Engineer: How does an antibody grip a surface where acidic side chains border a hydrophobic patch? That is the problem posed by this HTH hxlR-type domain-containing protein from bacteria.

The target: MNKTPKEPTASPPTKTYPPLAPEVEALVHEIIGQVAGKWTMIILDLLQEKGTLRFTQIGKTVSGISQKMLTQTLREMERDGLVVRTVHPVIPPHVDYALTPLGESLSEAFCSVWLWTEKHYAEIQKAREAFAAVSKQPSNSIARERR

The starting antibody Fv: VH: DVQLQESGPSLVKPSQTLSLTCSVTGDSFNSPKWSWIRKFPGNRLEYMGYVRFTGRTFYNPSLKSRISITRDTSKNQYYLDLNSVTTEDTATYYCANSLGRYWGQGTLVTVSA VL: DIVLTQSPATLSVTPGNSVSLSCRASQSIQHLLHWYQQKSHESPRLLIKYANVLESGIPSRFSGSGSGTDFTLSINSVETEDFGMYFCQQRYNELYTFGGGTKLEIK

The predicted pose of the binder on its target:
Amino acid sequence: MNKTPKEPTASPPTKTYPPLAPEVEALVHEIIGQVAGKWTMIILDLLQEKGTLRFTQIGKTVSGISQKMLTQTLREMERDGLVVRTVHPVIPPHVDYALTPLGESLSEAFCSVWLWTEKHYAEIQKAREAFAAVSKQPSNSIARERR
Amino acid sequence: DVQLQESGPSLVKPSQTLSLTCSVTGDSFNSPKWSWIRKFPGNRLEYMGYVRFTGRTFYNPSLKSRISITRDTSKNQYYLDLNSVTTEDTATYYCANSLGRYWGQGTLVTVSA
Amino acid sequence: DIVLTQSPATLSVTPGNSVSLSCRASQSIQHLLHWYQQKSHESPRLLIKYANVLESGIPSRFSGSGSGTDFTLSINSVETEDFGMYFCQQRYNELYTFGGGTKLEIK
């Protein structure tokens, strides 16, 4: 079944559609920067796989993330509507995270990037090897490295 | 539009391996998870497991030593192997993406001598 | 395993009337409950995701409510095409268990 969303129309009687409001464009840029962040996509993927996880479970599973970075990343994800934070009113209290429908939708974009990379792995590897060969020449004093 | 189609034998003898293929066709569509689900006579649904786009899997513990779910992303195909089948494995088998926005049509597999 | 108990097993209704179907979880699953419809000779169809979010293309007469352990699927003014099986499924953990189903049939 084809699920083509219906496009809404803006206020039509004026000359043209208004341009994208500056505050909306700024938000788009901010969100793009955040979702391009390593930790946001790793946590999205983990929650998509596992369902609901405690804060400490996420921190234990995501290798290399600091508690400060985990807290900041989850706060931003909650602010942006990607996760639901549930506080259990027990002693000691604990907090669970799970994806929202929006977060689930975003995780699909991540898997597309993964699959693109997997498909083109050999081509990318050749490019990296060629770059490394050029970067050894004396005129290239700074090597560009990927991990 | 995206279509899922299960294929494989409709009759399998006890103790053999049931092997099914889920083929995904239509528009380019990527999903984090590809699931196998079966429906027994009497309308009971059982989640069998998934394979993720990364190749990571989860299997229902009731099937753990008998089940394997794999993928071939270059063919856009996802596979189910269920070993050592018995008549209790007779069911309609479905593949589905993530939350089940798309399902295959289902294939009835009968296990009998 | 998280067990989902659906009730009633069968619900007879005259078209035009409204109905509610129950799904109860053996532990809290928060909002991670999904509803599927399966008509005769068809594959399941996702109706409601995350307890109360209507899937695109599903008529607005369907709605979902609840959280934690008690969930309800409501159909306002049942139509003849609505008869069939209804299943809930949890995705709180990786073993995505289904309820036993409710058959909605014409009275």

Analyst: All structures and outcomes here are computed, not measured. Numbering runs sequentially along each chain. Binder residues are marked heavy or light; all others are the target's.

Engineer: Are isoleucine in place of heavy Pro32 and lysine in place of heavy Arg52 likely to make the binder stickier?

Analyst: No, likely less sticky. Lysine keeps the salt bridges to Asp45 and Glu49 but loses the hydrogen bonds to Gln48 and the Asp45 backbone. Isoleucine trades contact with Glu108 for Ser107. Either mutation could be responsible.

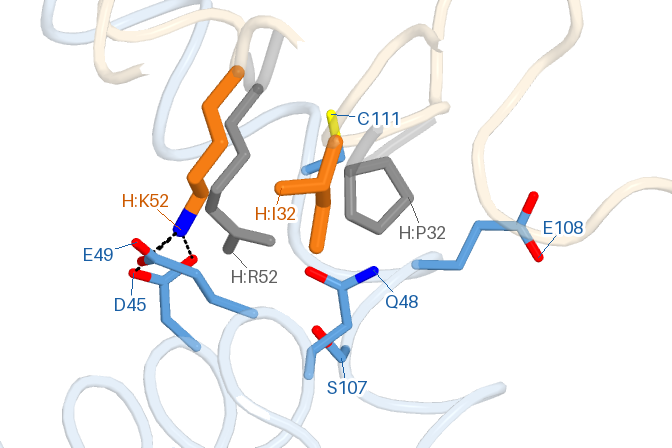
Isoleucine in place of heavy Pro32 and lysine in place of heavy Arg52 near Asp45, Gln48 and Cys111, with old side chains gray, new ones orange and target residues blue. Dashes in these pictures mark polar contacts in a single prediction; the text goes by what most predictions agree on, which may be fewer bonds.

Engineer: Is isoleucine in place of heavy Ser31, with valine in place of heavy Arg52, a downgrade?

Analyst: Yes, a large predicted downgrade. Valine cannot form arginine's salt bridges, but this variant has no reliable modelled placement, so contacts cannot explain the result.

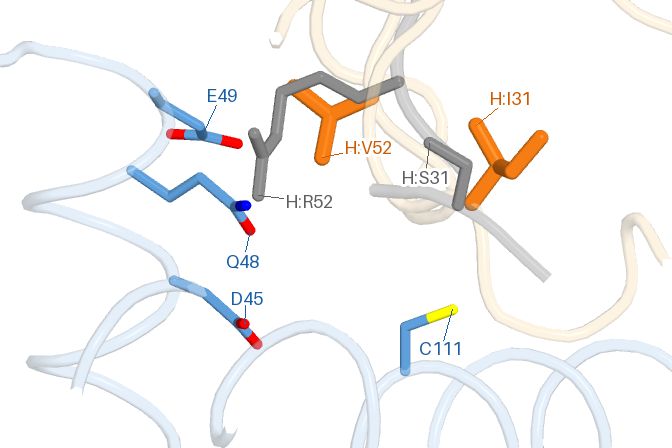
Isoleucine in place of heavy Ser31 and valine in place of heavy Arg52, near Asp45, Glu49 and Cys111.

Engineer: Serine in place of heavy Arg52, leucine in place of light Gln30: tighter, looser or the same?

Analyst: Looser, as modelled. Serine gives up arginine's polar network and only grazes Glu49. Leucine still rests on Thr86 but loses the hydrogen bond to Asp96.

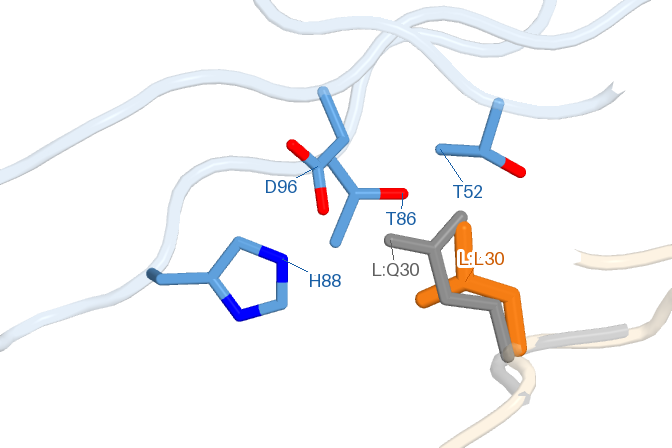
Leucine in place of light Gln30, near Thr86 and Asp96.

Engineer: Do lysine in place of heavy Arg52 and alanine in place of heavy Arg101 make a better binder?

Analyst: No, the predictions are on par. This time lysine reproduces arginine's contacts, hydrogen bonds included. Alanine drops the Glu108 salt bridge, suggesting that bridge is dispensable.

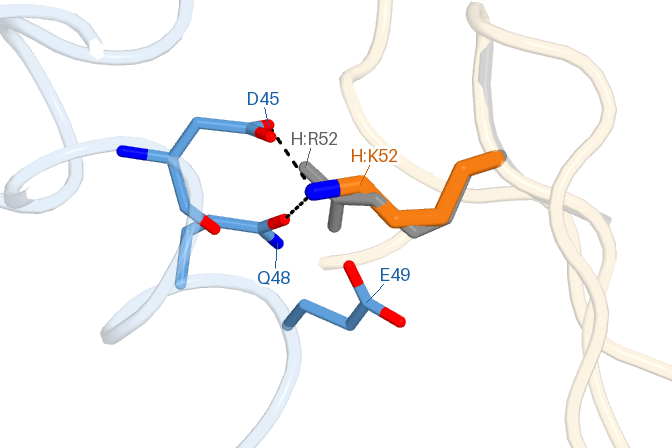
Lysine in place of heavy Arg52, near Asp45, Gln48 and Glu49.

Engineer: Does phenylalanine in place of heavy Pro32, with arginine in place of light Tyr92, cost affinity?

Analyst: Yes, predicted affinity falls. Phenylalanine touches the same residues as proline, while arginine holds Thr52 and adds a salt bridge to Asp96. Other contacts come and go without clearly explaining the loss.

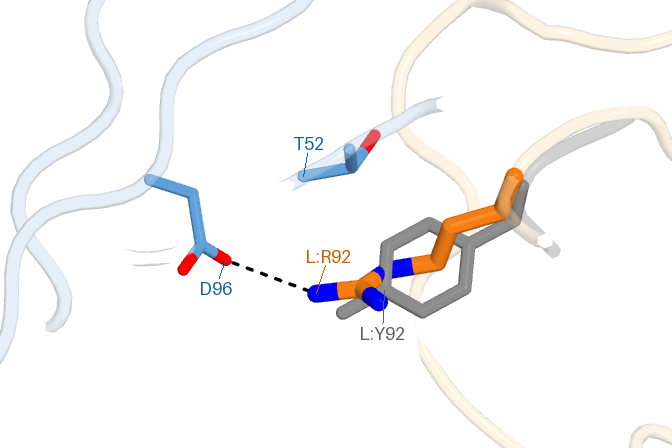
Arginine in place of light Tyr92, near Thr52 and Asp96.

Engineer: With asparagine in place of heavy Arg52 and phenylalanine in place of light Tyr50, is binding tighter or looser?

Analyst: Neither; it is expected to bind about as well. Asparagine scarcely reaches Asp45 and Glu49, but heavy Tyr50 and light Tyr96 gain hydrogen bonds to Glu49. Phenylalanine keeps Thr100 and Pro101 and adds packing against Glu104. These gains may compensate.

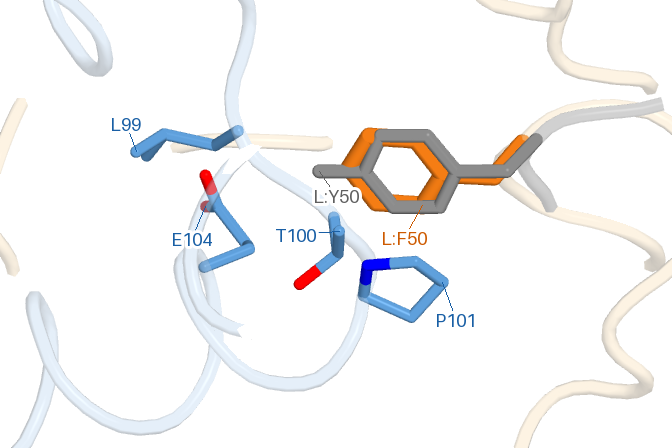
Phenylalanine in place of light Tyr50, near Thr100, Pro101 and Glu104.

Engineer: Should glutamine in place of heavy Tyr50 and arginine in place of light Tyr50 make it stickier?

Analyst: No, it is predicted to be far less sticky. Glutamine loses the hydrogen bond to the Glu49 backbone. Arginine pairs with Glu104 but leaves Thr100. An aromatic ring may matter at either position or both.

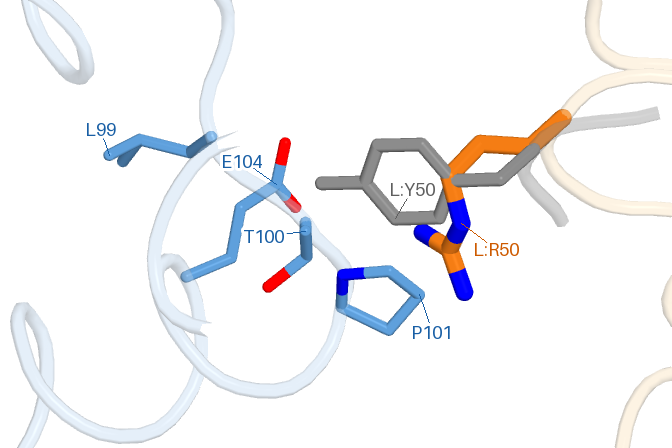
Arginine in place of light Tyr50, near Thr100, Pro101 and Glu104.

Engineer: Does asparagine in place of heavy Phe53, with valine in place of light Leu32, count as a downgrade?

Analyst: Yes, a steep computed downgrade. The original phenylalanine lies against Phe110, Cys111, Trp114 and Leu115, and the leucine against Ala98. Small, polar asparagine probably suits that hydrophobic patch poorly, though no trustworthy structure emerges to show it.

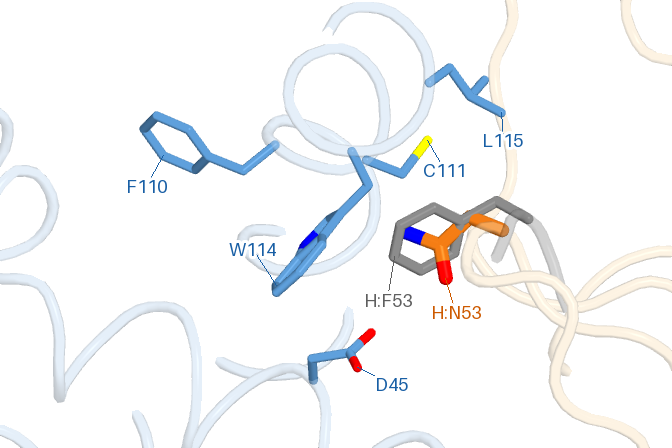
Asparagine in place of heavy Phe53, near Phe110, Trp114 and Leu115.

Engineer: What is the verdict on phenylalanine in place of both heavy Tyr102 and light Tyr92?

Analyst: About the same predicted binding. Heavy position 102 makes no lasting target contact either way. Light Phe92 keeps the packing and backbone hydrogen bond with Thr52, so neither hydroxyl appears necessary.

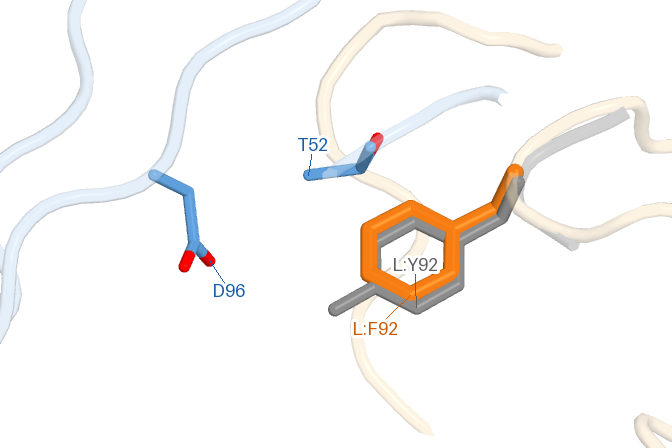
Phenylalanine in place of light Tyr92, near Thr52 and Asp96.

Engineer: Is the variant with threonine in place of heavy Ser98 and phenylalanine in place of heavy Leu99 a better binder?

Analyst: No, it is modelled on par with the starting design, still the current lead. Threonine, like serine, only brushes Gln48 and Glu104. Phenylalanine presses closer to Glu104, with no evident net benefit.

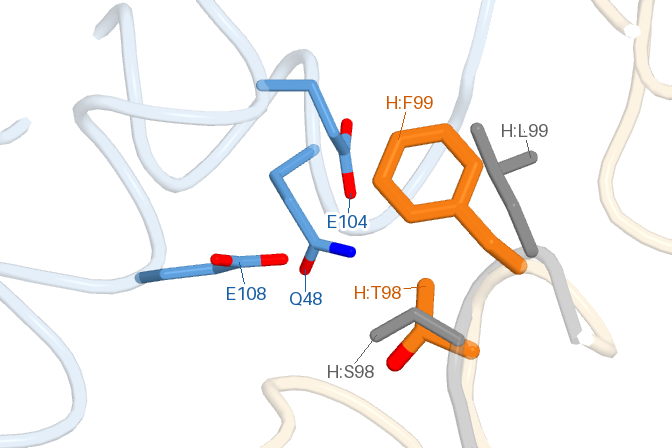
Threonine in place of heavy Ser98 and phenylalanine in place of heavy Leu99, near Gln48 and Glu104.

Engineer: Is affinity lost with aspartate in place of heavy Arg101 and leucine in place of light Gln30?

Analyst: No, predicted affinity rises, and this becomes the current lead. The Glu108 salt bridge and Asp96 hydrogen bond disappear, while heavy Lys33 engages Glu49 and heavy Ser98 hydrogen-bonds to Gln48. Aspartate makes no stable target contact, and the same leucine appears in an earlier, poorer variant, so the cause is unclear.

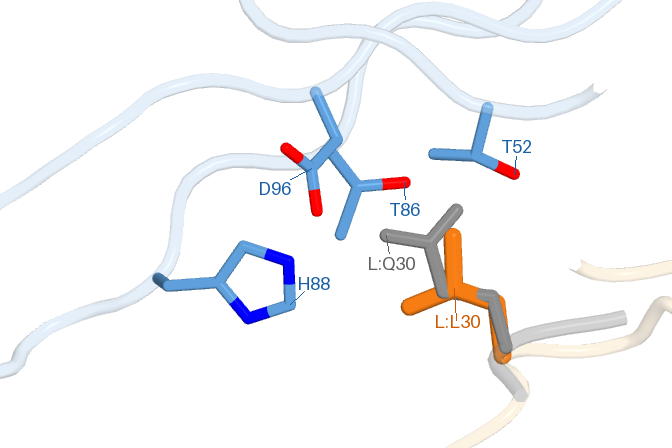
Leucine in place of light Gln30, near Thr86 and Asp96.

Engineer: Adding arginine in place of heavy Gly55 and histidine in place of light Tyr92, does it bind more tightly or more loosely?

Analyst: More tightly, by prediction, and both mutations join the current lead. Arginine forms a salt bridge to Glu118 where glycine offers no steady contact. Histidine preserves the packing and backbone pairing with Thr52 and hydrogen-bonds to it through its side chain. Either mutation could contribute.

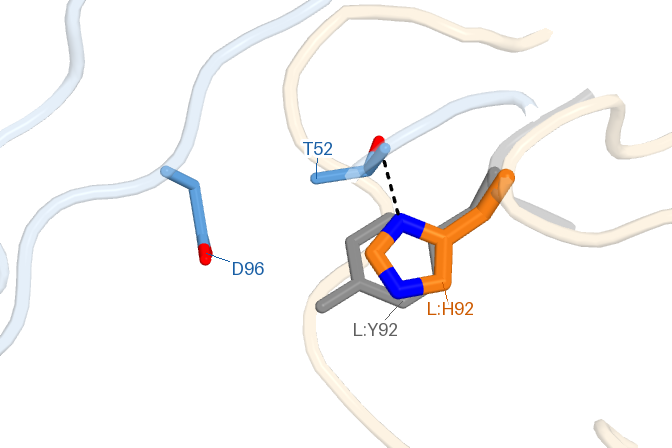
Histidine in place of light Tyr92, near Thr52 and Asp96.

Engineer: Are arginine in place of heavy Tyr50 and glutamate in place of light Arg91 likely to make that lead stickier?

Analyst: No, less sticky is the prediction. Arginine forms a salt bridge to Glu49, which the tyrosine now hardly touches, but heavy Lys33 loses contacts with Gln48 and Glu49. The positive side chains may compete. Light position 91 only skims Gly51 either way.

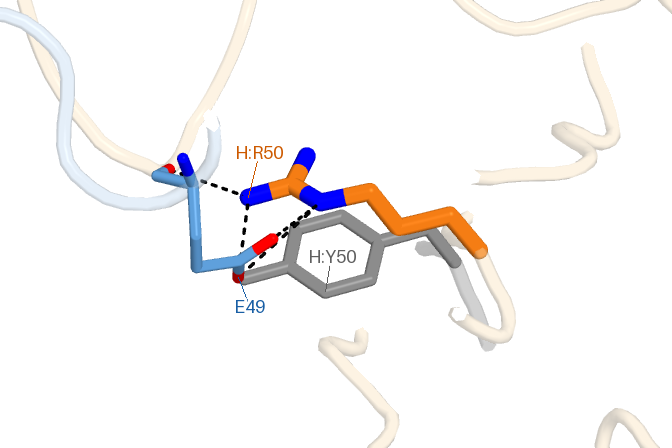
Arginine in place of heavy Tyr50, near Glu49.

Engineer: Is tyrosine in place of heavy Arg52, with valine in place of heavy Phe53, a step down from the current lead?

Analyst: Yes, a predicted downgrade. Tyrosine hydrogen-bonds to Asp45 but forfeits the salt bridges, and valine no longer reaches Phe110. Lost charge, reduced hydrophobic coverage or both may be responsible.

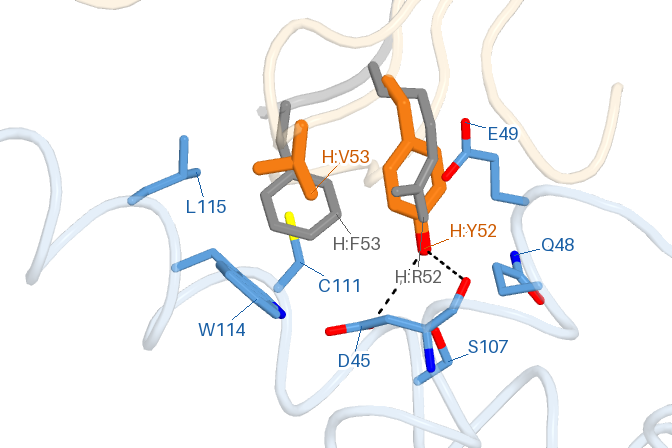
Tyrosine in place of heavy Arg52 and valine in place of heavy Phe53, near Asp45, Glu49 and Trp114.

Engineer: Tyrosine in place of heavy Ser31, alanine in place of heavy Thr54: tighter, looser or the same?

Analyst: Looser, as computed. Serine barely meets Cys111, whereas tyrosine lies against Glu108. Alanine gains a backbone hydrogen bond to Glu118 but loses threonine's contact with Trp114, and heavy Lys33 sheds contacts with Gln48 and Glu49. The losses may outweigh the gains.

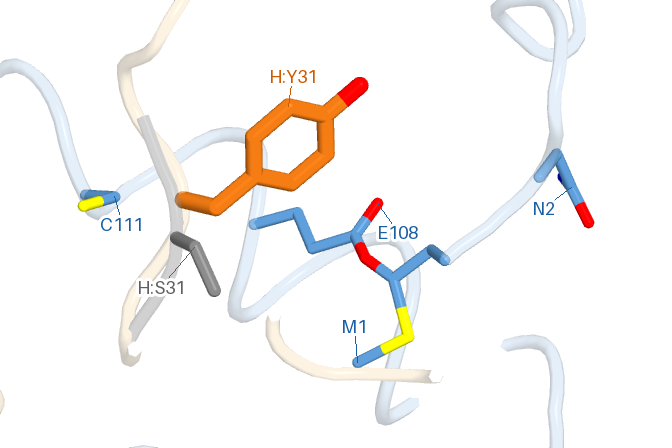
Tyrosine in place of heavy Ser31, near Glu108 and Cys111.

Engineer: Which design comes out best overall?

Analyst: The one carrying heavy Arg55 and Asp101 with light Leu30 and His92. It is predicted to bind far better than the start, with moderate confidence in its interface.

Its sequence: VH: DVQLQESGPSLVKPSQTLSLTCSVTGDSFNSPKWSWIRKFPGNRLEYMGYVRFTRRTFYNPSLKSRISITRDTSKNQYYLDLNSVTTEDTATYYCANSLGDYWGQGTLVTVSA VL: DIVLTQSPATLSVTPGNSVSLSCRASQSILHLLHWYQQKSHESPRLLIKYANVLESGIPSRFSGSGSGTDFTLSINSVETEDFGMYFCQQRHNELYTFGGGTKLEIK

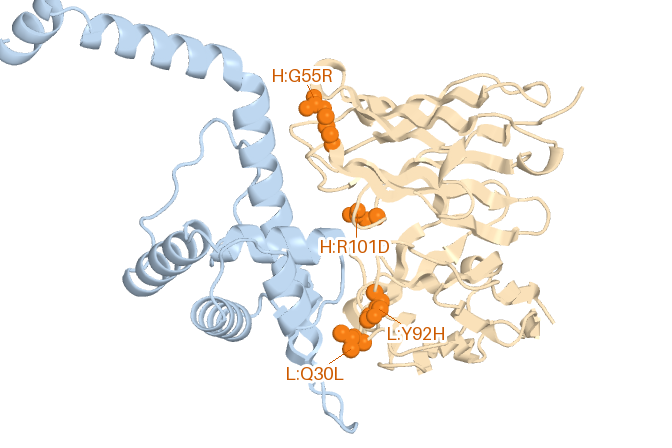
The final complex, with the target pale blue, the binder pale orange and the mutated side chains as orange spheres.

Engineer: What does this target want from a binder?

Analyst: The predictions favor well-placed positive charges beside hydrophobic packing, though paired mutations leave individual contributions uncertain. Heavy Arg52 meets Asp45 and Glu49, heavy Lys33 holds Gln48 and Glu49, and heavy Arg55 and Arg71 pair with Glu118. The patch around Phe110 and Trp114 appears to prefer a large aromatic at heavy 53, with threonine beside it.

On the light chain, the favored designs have an aromatic at 50 against Pro101 and a ring at 92 against Thr52, while 30 accepts leucine.

The predictions argue against shrinking heavy Phe53, removing both position 50 rings or disturbing heavy Lys33. Uncharged residues at heavy 52 usually accompany poorer results, the asparagine variant excepted. More salt bridges are not automatically better: the one to Glu108 appears expendable, and variants adding them at heavy 50, light 50 or light 92 all fare worse.